The target is small ribosomal subunit protein uS4 from Gammaproteobacteria.

Target sequence: MKSKKVRRIYGVLERQFRNYYKEAARLKGNTGENLLALLEGRLDNVVYRMGFGATRAEARQLVSHKAIMVNGRVVNIASYQVSPNDVVSIRGESEEAVSRESRSGAG

Starting binder: PPYKKIDIDDIDFDEMFRQAEQLYEDIKGKSDDEVRAILKSYGATDKHINMFMRVKKLFPGDEEEPEYEILMMIMIFVLLEQKLNQ

All structures and outcomes described here are computed predictions, and none has been checked by experiment.

The first mutant combined E64N, I70E and M73W. Binder E64 had grazed target A57, I70 had rested on target L39, and M73 had nestled among target L13, Q16, F17 and Y20. The mutant ranked far lower than the start and could not be placed reliably on the target. A charge and a bulky ring probably suited this largely nonpolar surface poorly.

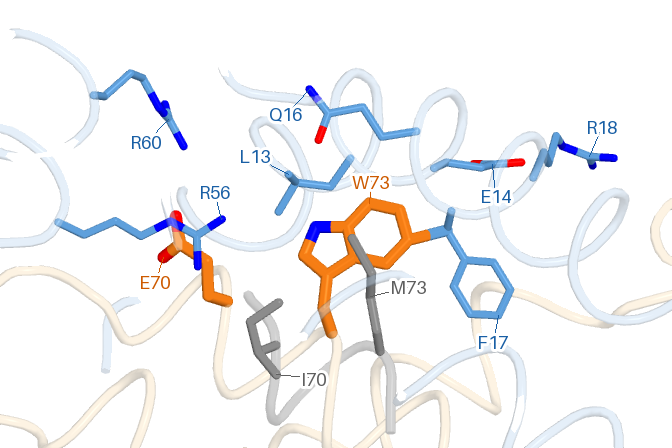
M73W and I70E, with old side chains gray, new ones orange, and target residues including L13, Q16 and F17 blue. Each close-up shows one of several predicted models, with close polar atoms joined by dashes; only those that persist from model to model count as bonds in the text.

I8Y, F13K and I76F changed three binder residues that all touched target F17, with I8 and F13 also reaching R18. Predicted affinity fell relative to the start. Y8 gained a hydrogen bond to target E14, but K13 touched only E14, and binder D9 lost its salt bridges to target R18 and K22. Lysine likely covered target F17 less well than a ring had.

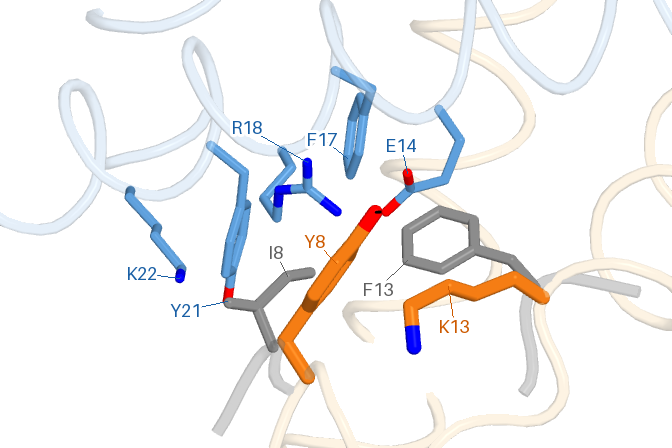
I8Y and F13K beside target E14, F17, R18, Y21 and K22.

Next came R54G, V55Y and P66D. Binder R54 and V55 had only brushed target L36, whereas P66 lay against R56, A57 and R60. This mutant scored far below the start, with no dependable binding arrangement. Putting glycine inside helix 3 or removing proline from the beginning of helix 4 may have disturbed the binder's shape.

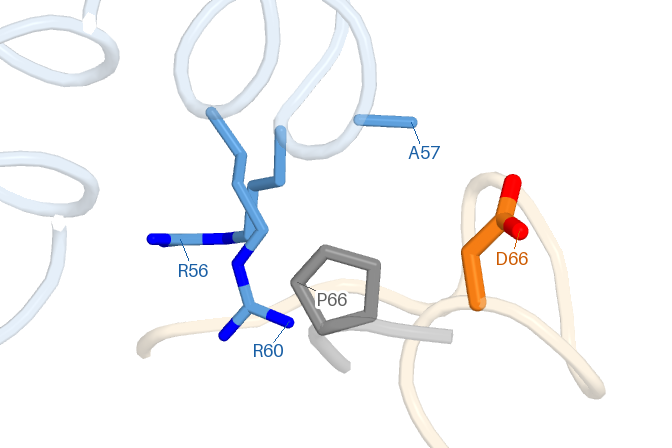
P66D laid onto the earlier pose, near target R56, A57 and R60.

M73W returned alongside E21M and E81Y. Binder E21 and E81 had hydrogen-bonded to target Y10 and Y21, respectively, while M73 sat by target L13 and F17. The combination greatly underperformed the start in silico, and its position was uncertain. Crowding by tryptophan was again plausible, but so was the loss of either polar contact.

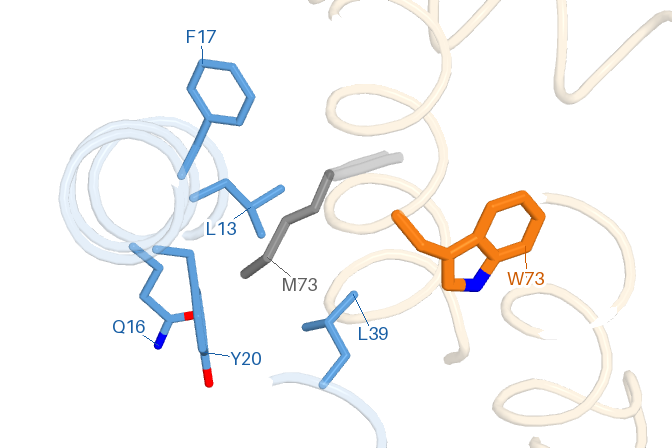
M73W among target L13, Q16, F17, Y20 and L39.

K5S, M51S and E65D replaced a lysine with no lasting contact, a methionine against target G32 and L36, and a glutamate against target I9. Predicted affinity fell sharply, and the start remained the best design so far. No clear pose emerged, though serine was probably too short and polar to replace methionine's packing.

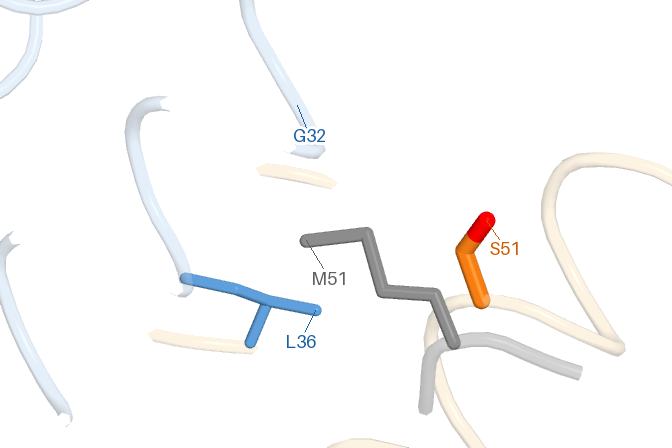
M51S laid onto the earlier pose, beside target G32 and L36.

Another mutant carried A20S, E67D and E69R. Binder A20 had no regular partner, E67 formed a salt bridge with target R56, and E69 touched target L13 while pairing with R60. It ranked far higher than the start, and all three mutations were carried forward. The binder shifted: D67 paired with both target R42 and R56 and touched L39, despite the nearby negative charge of D44. R69 kept the contact with target L13, while binder Y3 and the I6 backbone gained hydrogen bonds to target N30 and Y21. The shorter acid may have fitted better between the arginines, although its contribution was not isolated.

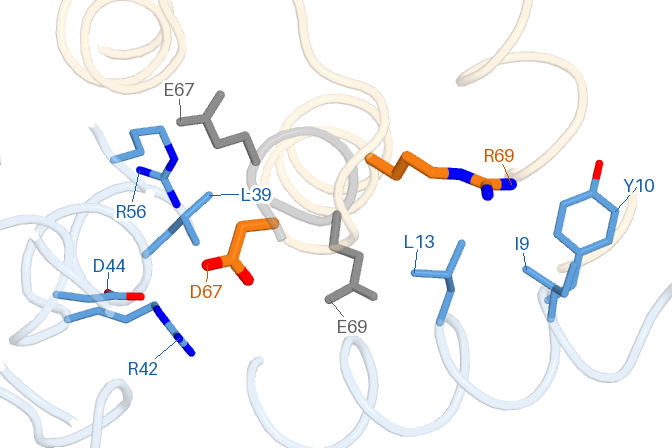
E67D and E69R near target L13, R42, D44 and R56, with the old binder laid onto the new pose.

V55I, L71S and F77V were made on this new background. Binder V55 and L71 had both touched target L39, and F77 had spanned target F17, Y21, T31, G32 and L35. The mutant scored far below the best design so far. I55 added target L36, but S71 lost contact and V77 reached only target F17 and Y21. Shrinking two hydrophobic side chains likely left the interface underfilled.

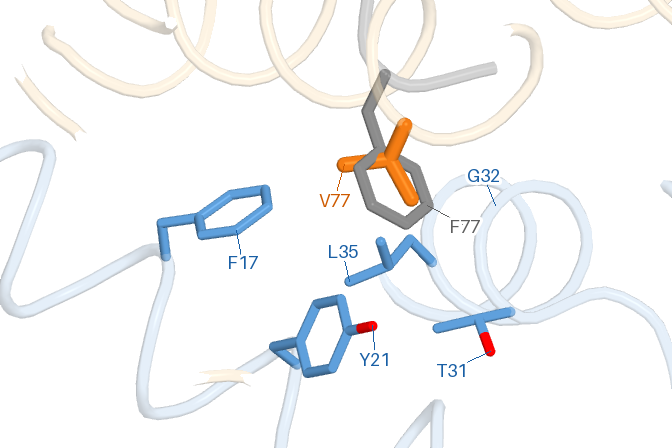
F77V with target F17, Y21, T31, G32 and L35.

I8K, F13I and H48Y altered the two binder residues sharing target F17 and R18, plus a histidine hydrogen-bonded to target E33. Predicted affinity fell steeply, and no trustworthy pose remained. Lysine near target R18 may have been repelled, and isoleucine lacked the broad face of the ring it replaced.

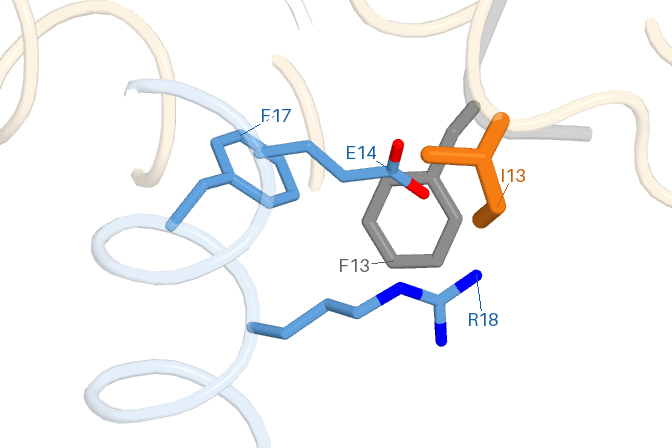
F13I beside target E14, F17 and R18.

V55I was then paired with D67V and F77R. Binder V55 had touched target L39 and E40, D67 had bridged R42 and R56, and F77 had filled the space between target F17 and L35. The result ranked far lower than the best design so far. V67 made no salt bridges, and R77 hydrogen-bonded to target Y21 but lost F17, T31 and G32. The likely cost was removing charge where it had partners and adding it where it had none.

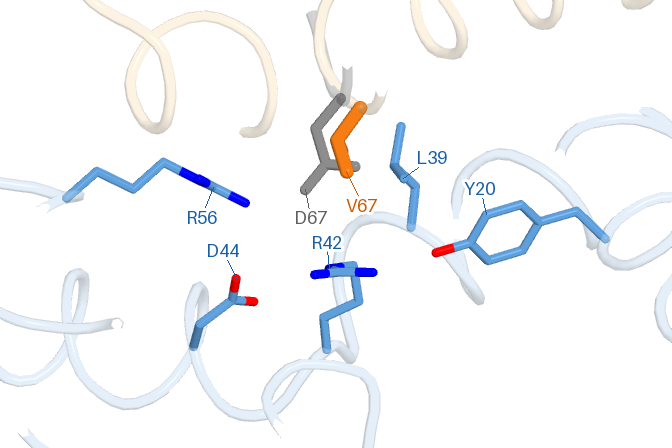
D67V near target L39, R42, D44 and R56.

L58Q, I74S and E81T followed. Binder L58 had leaned on target E40, N45 and R49, I74 on target F17, L35, L36 and L39, and E81 had hydrogen-bonded to the target backbone at T31 and G32. This mutant underperformed in silico. Of those partners, Q58 kept only R49, S74 only L35, and T81 none, suggesting losses of both hydrophobic packing and reach.

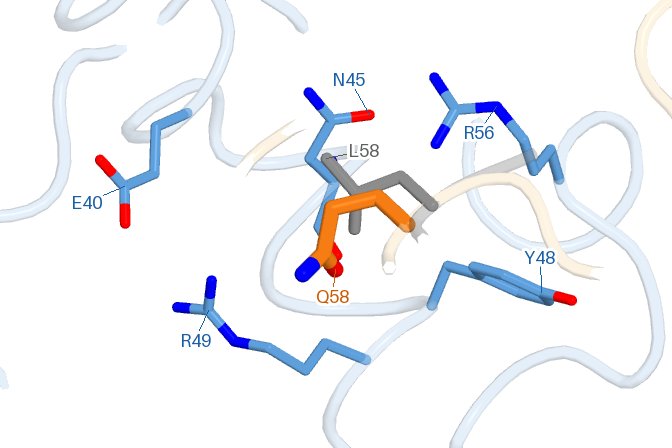
L58Q among target E40, N45, Y48, R49 and R56.

E65Y, D67P and E81R replaced three binder acids: E65 had paired with target R56 and R60, D67 with R42 and R56, and E81 with the backbone of T31 and G32. Predicted affinity fell. Y65 and P67 still touched target arginines but could not form salt bridges, and R81 hardly met the target. Packing alone apparently did not make up for the missing polar interactions.

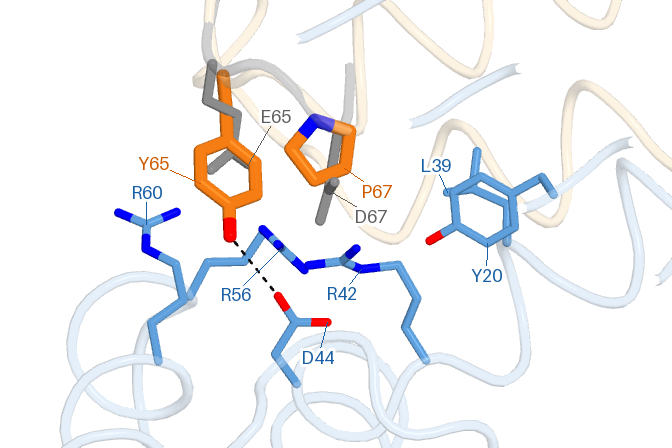
D67P and E65Y near target R42, D44, R56 and R60.

In the mutant with F59Y, E65R and R69G, the old F59 and E65 had contacted target R56, and R69 had lain on target L13. It scored far below the best design so far. The binder moved, Y59 hydrogen-bonded to target E40, R65 had no steady partner, and G69 only skimmed target R56. Binder Y3 also let go of target N30. Reversing a charge beside the target's arginines may have contributed to the displacement.

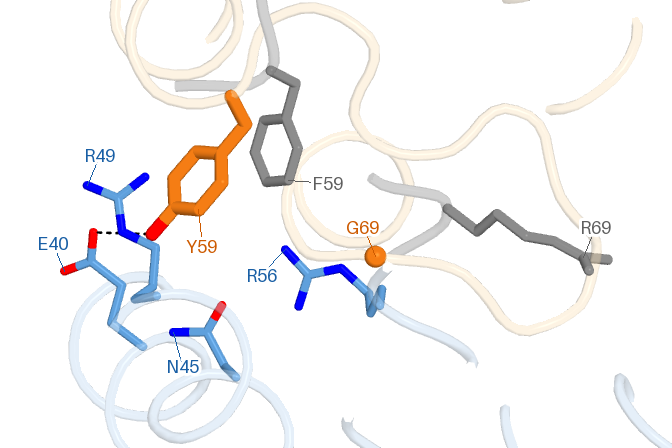
F59Y and R69G near target E40, R49 and R56, with the old binder laid onto the new pose.

F59Q, E63D and I70W came next. Binder F59 had rested on target R56, which E63 just brushed, while I70 now sat among target L13, Q16, F17 and Y20. The mutant ranked much lower. W70 hydrogen-bonded to target Q16 but lost L13 and F17, and Q59 largely withdrew from target R56. Tryptophan was perhaps too large to settle where isoleucine had.

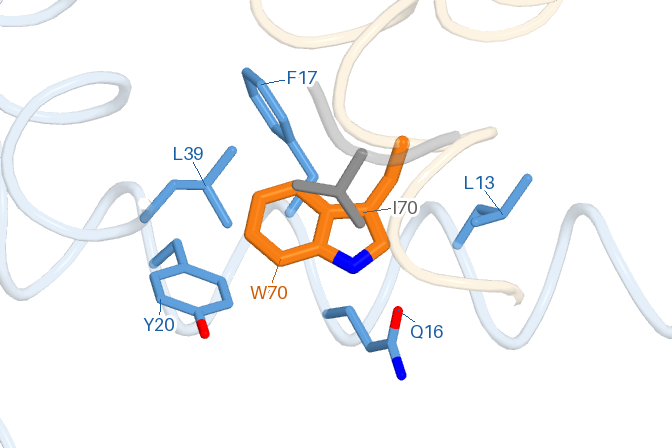
I70W among target L13, Q16, F17, Y20 and L39.

F13W, E21D and E65S changed a ring lying on target E14, F17 and R18, an acid hydrogen-bonded to target Y10, and an acid paired with target R56 and R60. Predicted affinity rose, and all three mutations entered the best design so far. W13 kept the ring's contacts and added a hydrogen bond to target E14, while D21 retained its bond to Y10. S65 hydrogen-bonded to target R56, and binder D62 gained a salt bridge there. Tryptophan's ring NH may have helped, with D62 compensating for the removed acid.

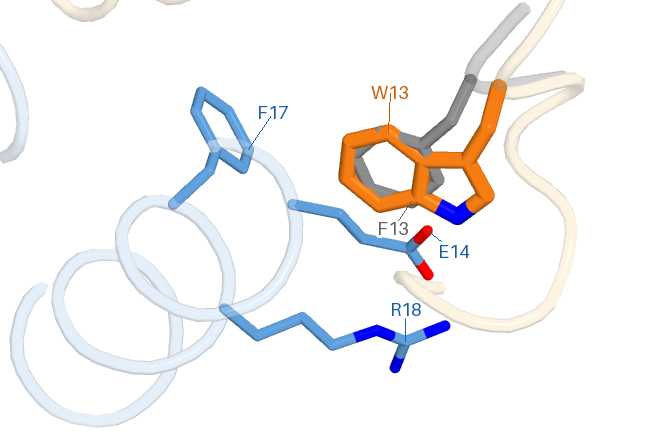
F13W beside target E14, F17 and R18.

From that design came W13F, D67E and F77Y. Binder W13 had bonded to target E14, D67 had paired with R42 and R56, and F77 had occupied its site between target F17 and L35. Predicted affinity was essentially unchanged. F13 lost the hydrogen bond but kept the packing, E67 paired with target R42 and R60, and Y77 preserved every contact. Retaining two rings and an acid seemed sufficient, though opposing effects could have cancelled.

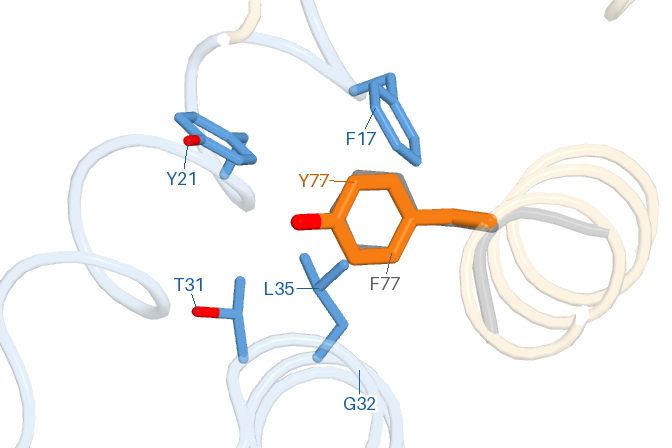
F77Y with target F17, Y21, T31, G32 and L35.

W13Y, I74T and E81D altered the ring bonded to target E14, the isoleucine against target F17, L35, L36 and L39, and the acid bonded to the target's G32 backbone. The mutant underperformed the best design so far in silico. Y13 packed without the hydrogen bond, T74 lost target F17, and D81 bonded to target N30 instead. The shorter side chains at 74 and 81 probably could not reach as far.

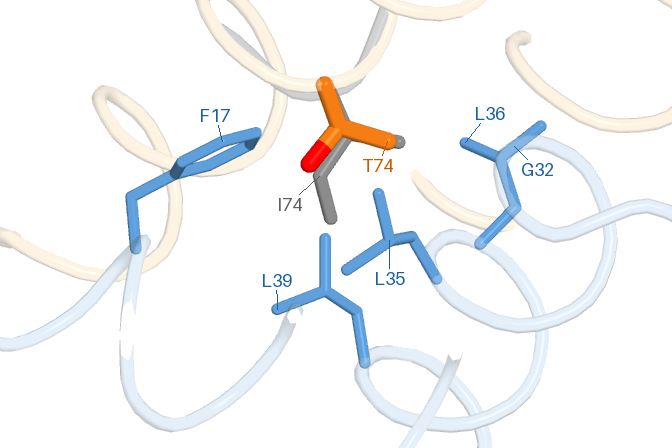
I74T near target F17, L35, L36 and L39.

With D7E, V55L and F77L, the residues replaced were binder D7, in faint contact with target Y21, V55 on target L39 and E40, and F77 between target F17 and L35. This combination ranked lower. L55 added target L36, but L77, like valine before it, lost target T31, G32 and L35. Binder E81 also lost its backbone partner. Position 77 appeared to need a ring's size and shape as well as hydrophobicity.

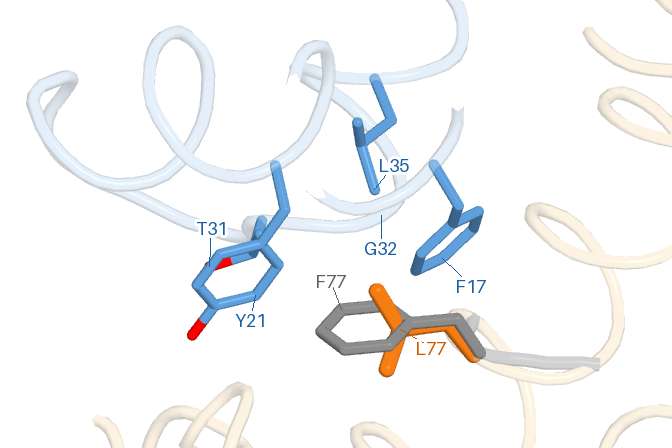
F77L with target F17, Y21, T31, G32 and L35.

D9E, R69Y and L71F changed binder residues that had contacted target R18, L13 and L39, respectively. The mutant scored below the best design so far. Each new residue kept its partner, and F71 added target L36, while binder S65 lost its hydrogen bond to target R56. These contacts did not clearly explain the decline.

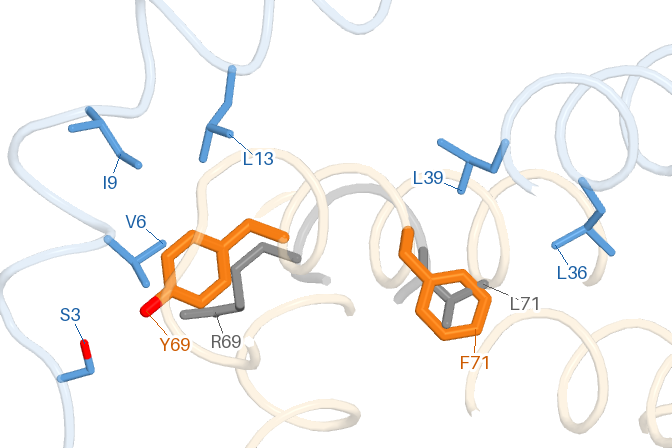
L71F and R69Y near target I9, L13, L36 and L39.

I8D, F52L and M73V were also tried together. Binder I8 had covered target F17, R18 and Y21, F52 had grazed target L36, and M73 had touched target L13 and F17. Predicted affinity fell. D8 formed a salt bridge with target R18 but left F17, L52 settled on target L36, and V73 lost target L13. The exposed ion pair probably did not repay the lost hydrophobic contact.

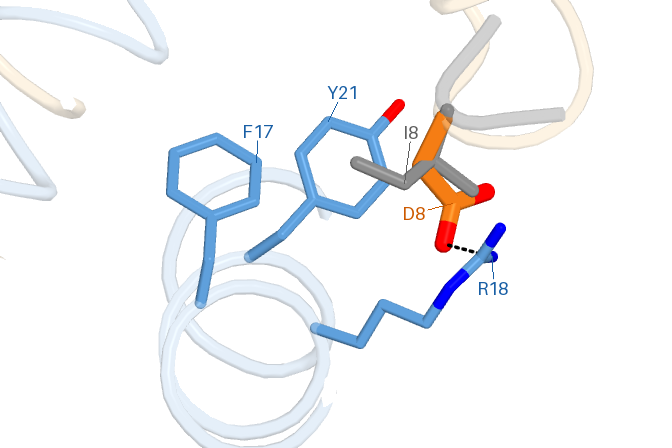
I8D beside target F17, R18 and Y21.

The best design overall carried F13W, A20S, E21D, E65S, E67D and E69R, and it ranked far higher than the start, with a confidently predicted interface.

Its sequence: PPYKKIDIDDIDWDEMFRQSDQLYEDIKGKSDDEVRAILKSYGATDKHINMFMRVKKLFPGDEESPDYRILMMIMIFVLLEQKLNQ

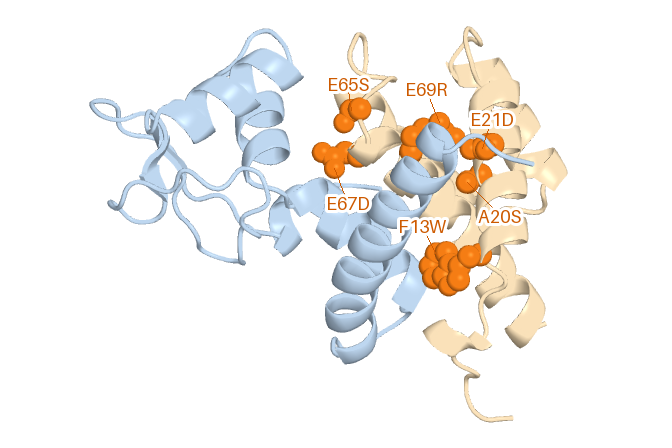
The final complex, with the target pale blue, the binder pale orange, and side chains that differ from the start as orange spheres.

Because mutations always came in groups, the preference at any one position remained an inference. The predictions favored a hydrophobic face on binder helix 4, with I70, L71, M73, I74 and F77 covering target L13, F17, Y21, L35, L36 and L39. Phenylalanine or tyrosine suited position 77, and isoleucine suited 70 and 74. Binder I8 and an aromatic residue at 13 extended that cover over target F17 and R18, while binder M51 met target L36.

Around this core, the predictions favored an acid at binder position 67 facing the target's arginines, support from binder D62, and a glutamate at 81 long enough to reach the target backbone at G32. They disfavored designs that put charge into the hydrophobic contacts at 8, 13, 70 or 77, shrank 51, 71, 73, 74 or 77, placed tryptophan at 70 or 73, or removed the acid at 67.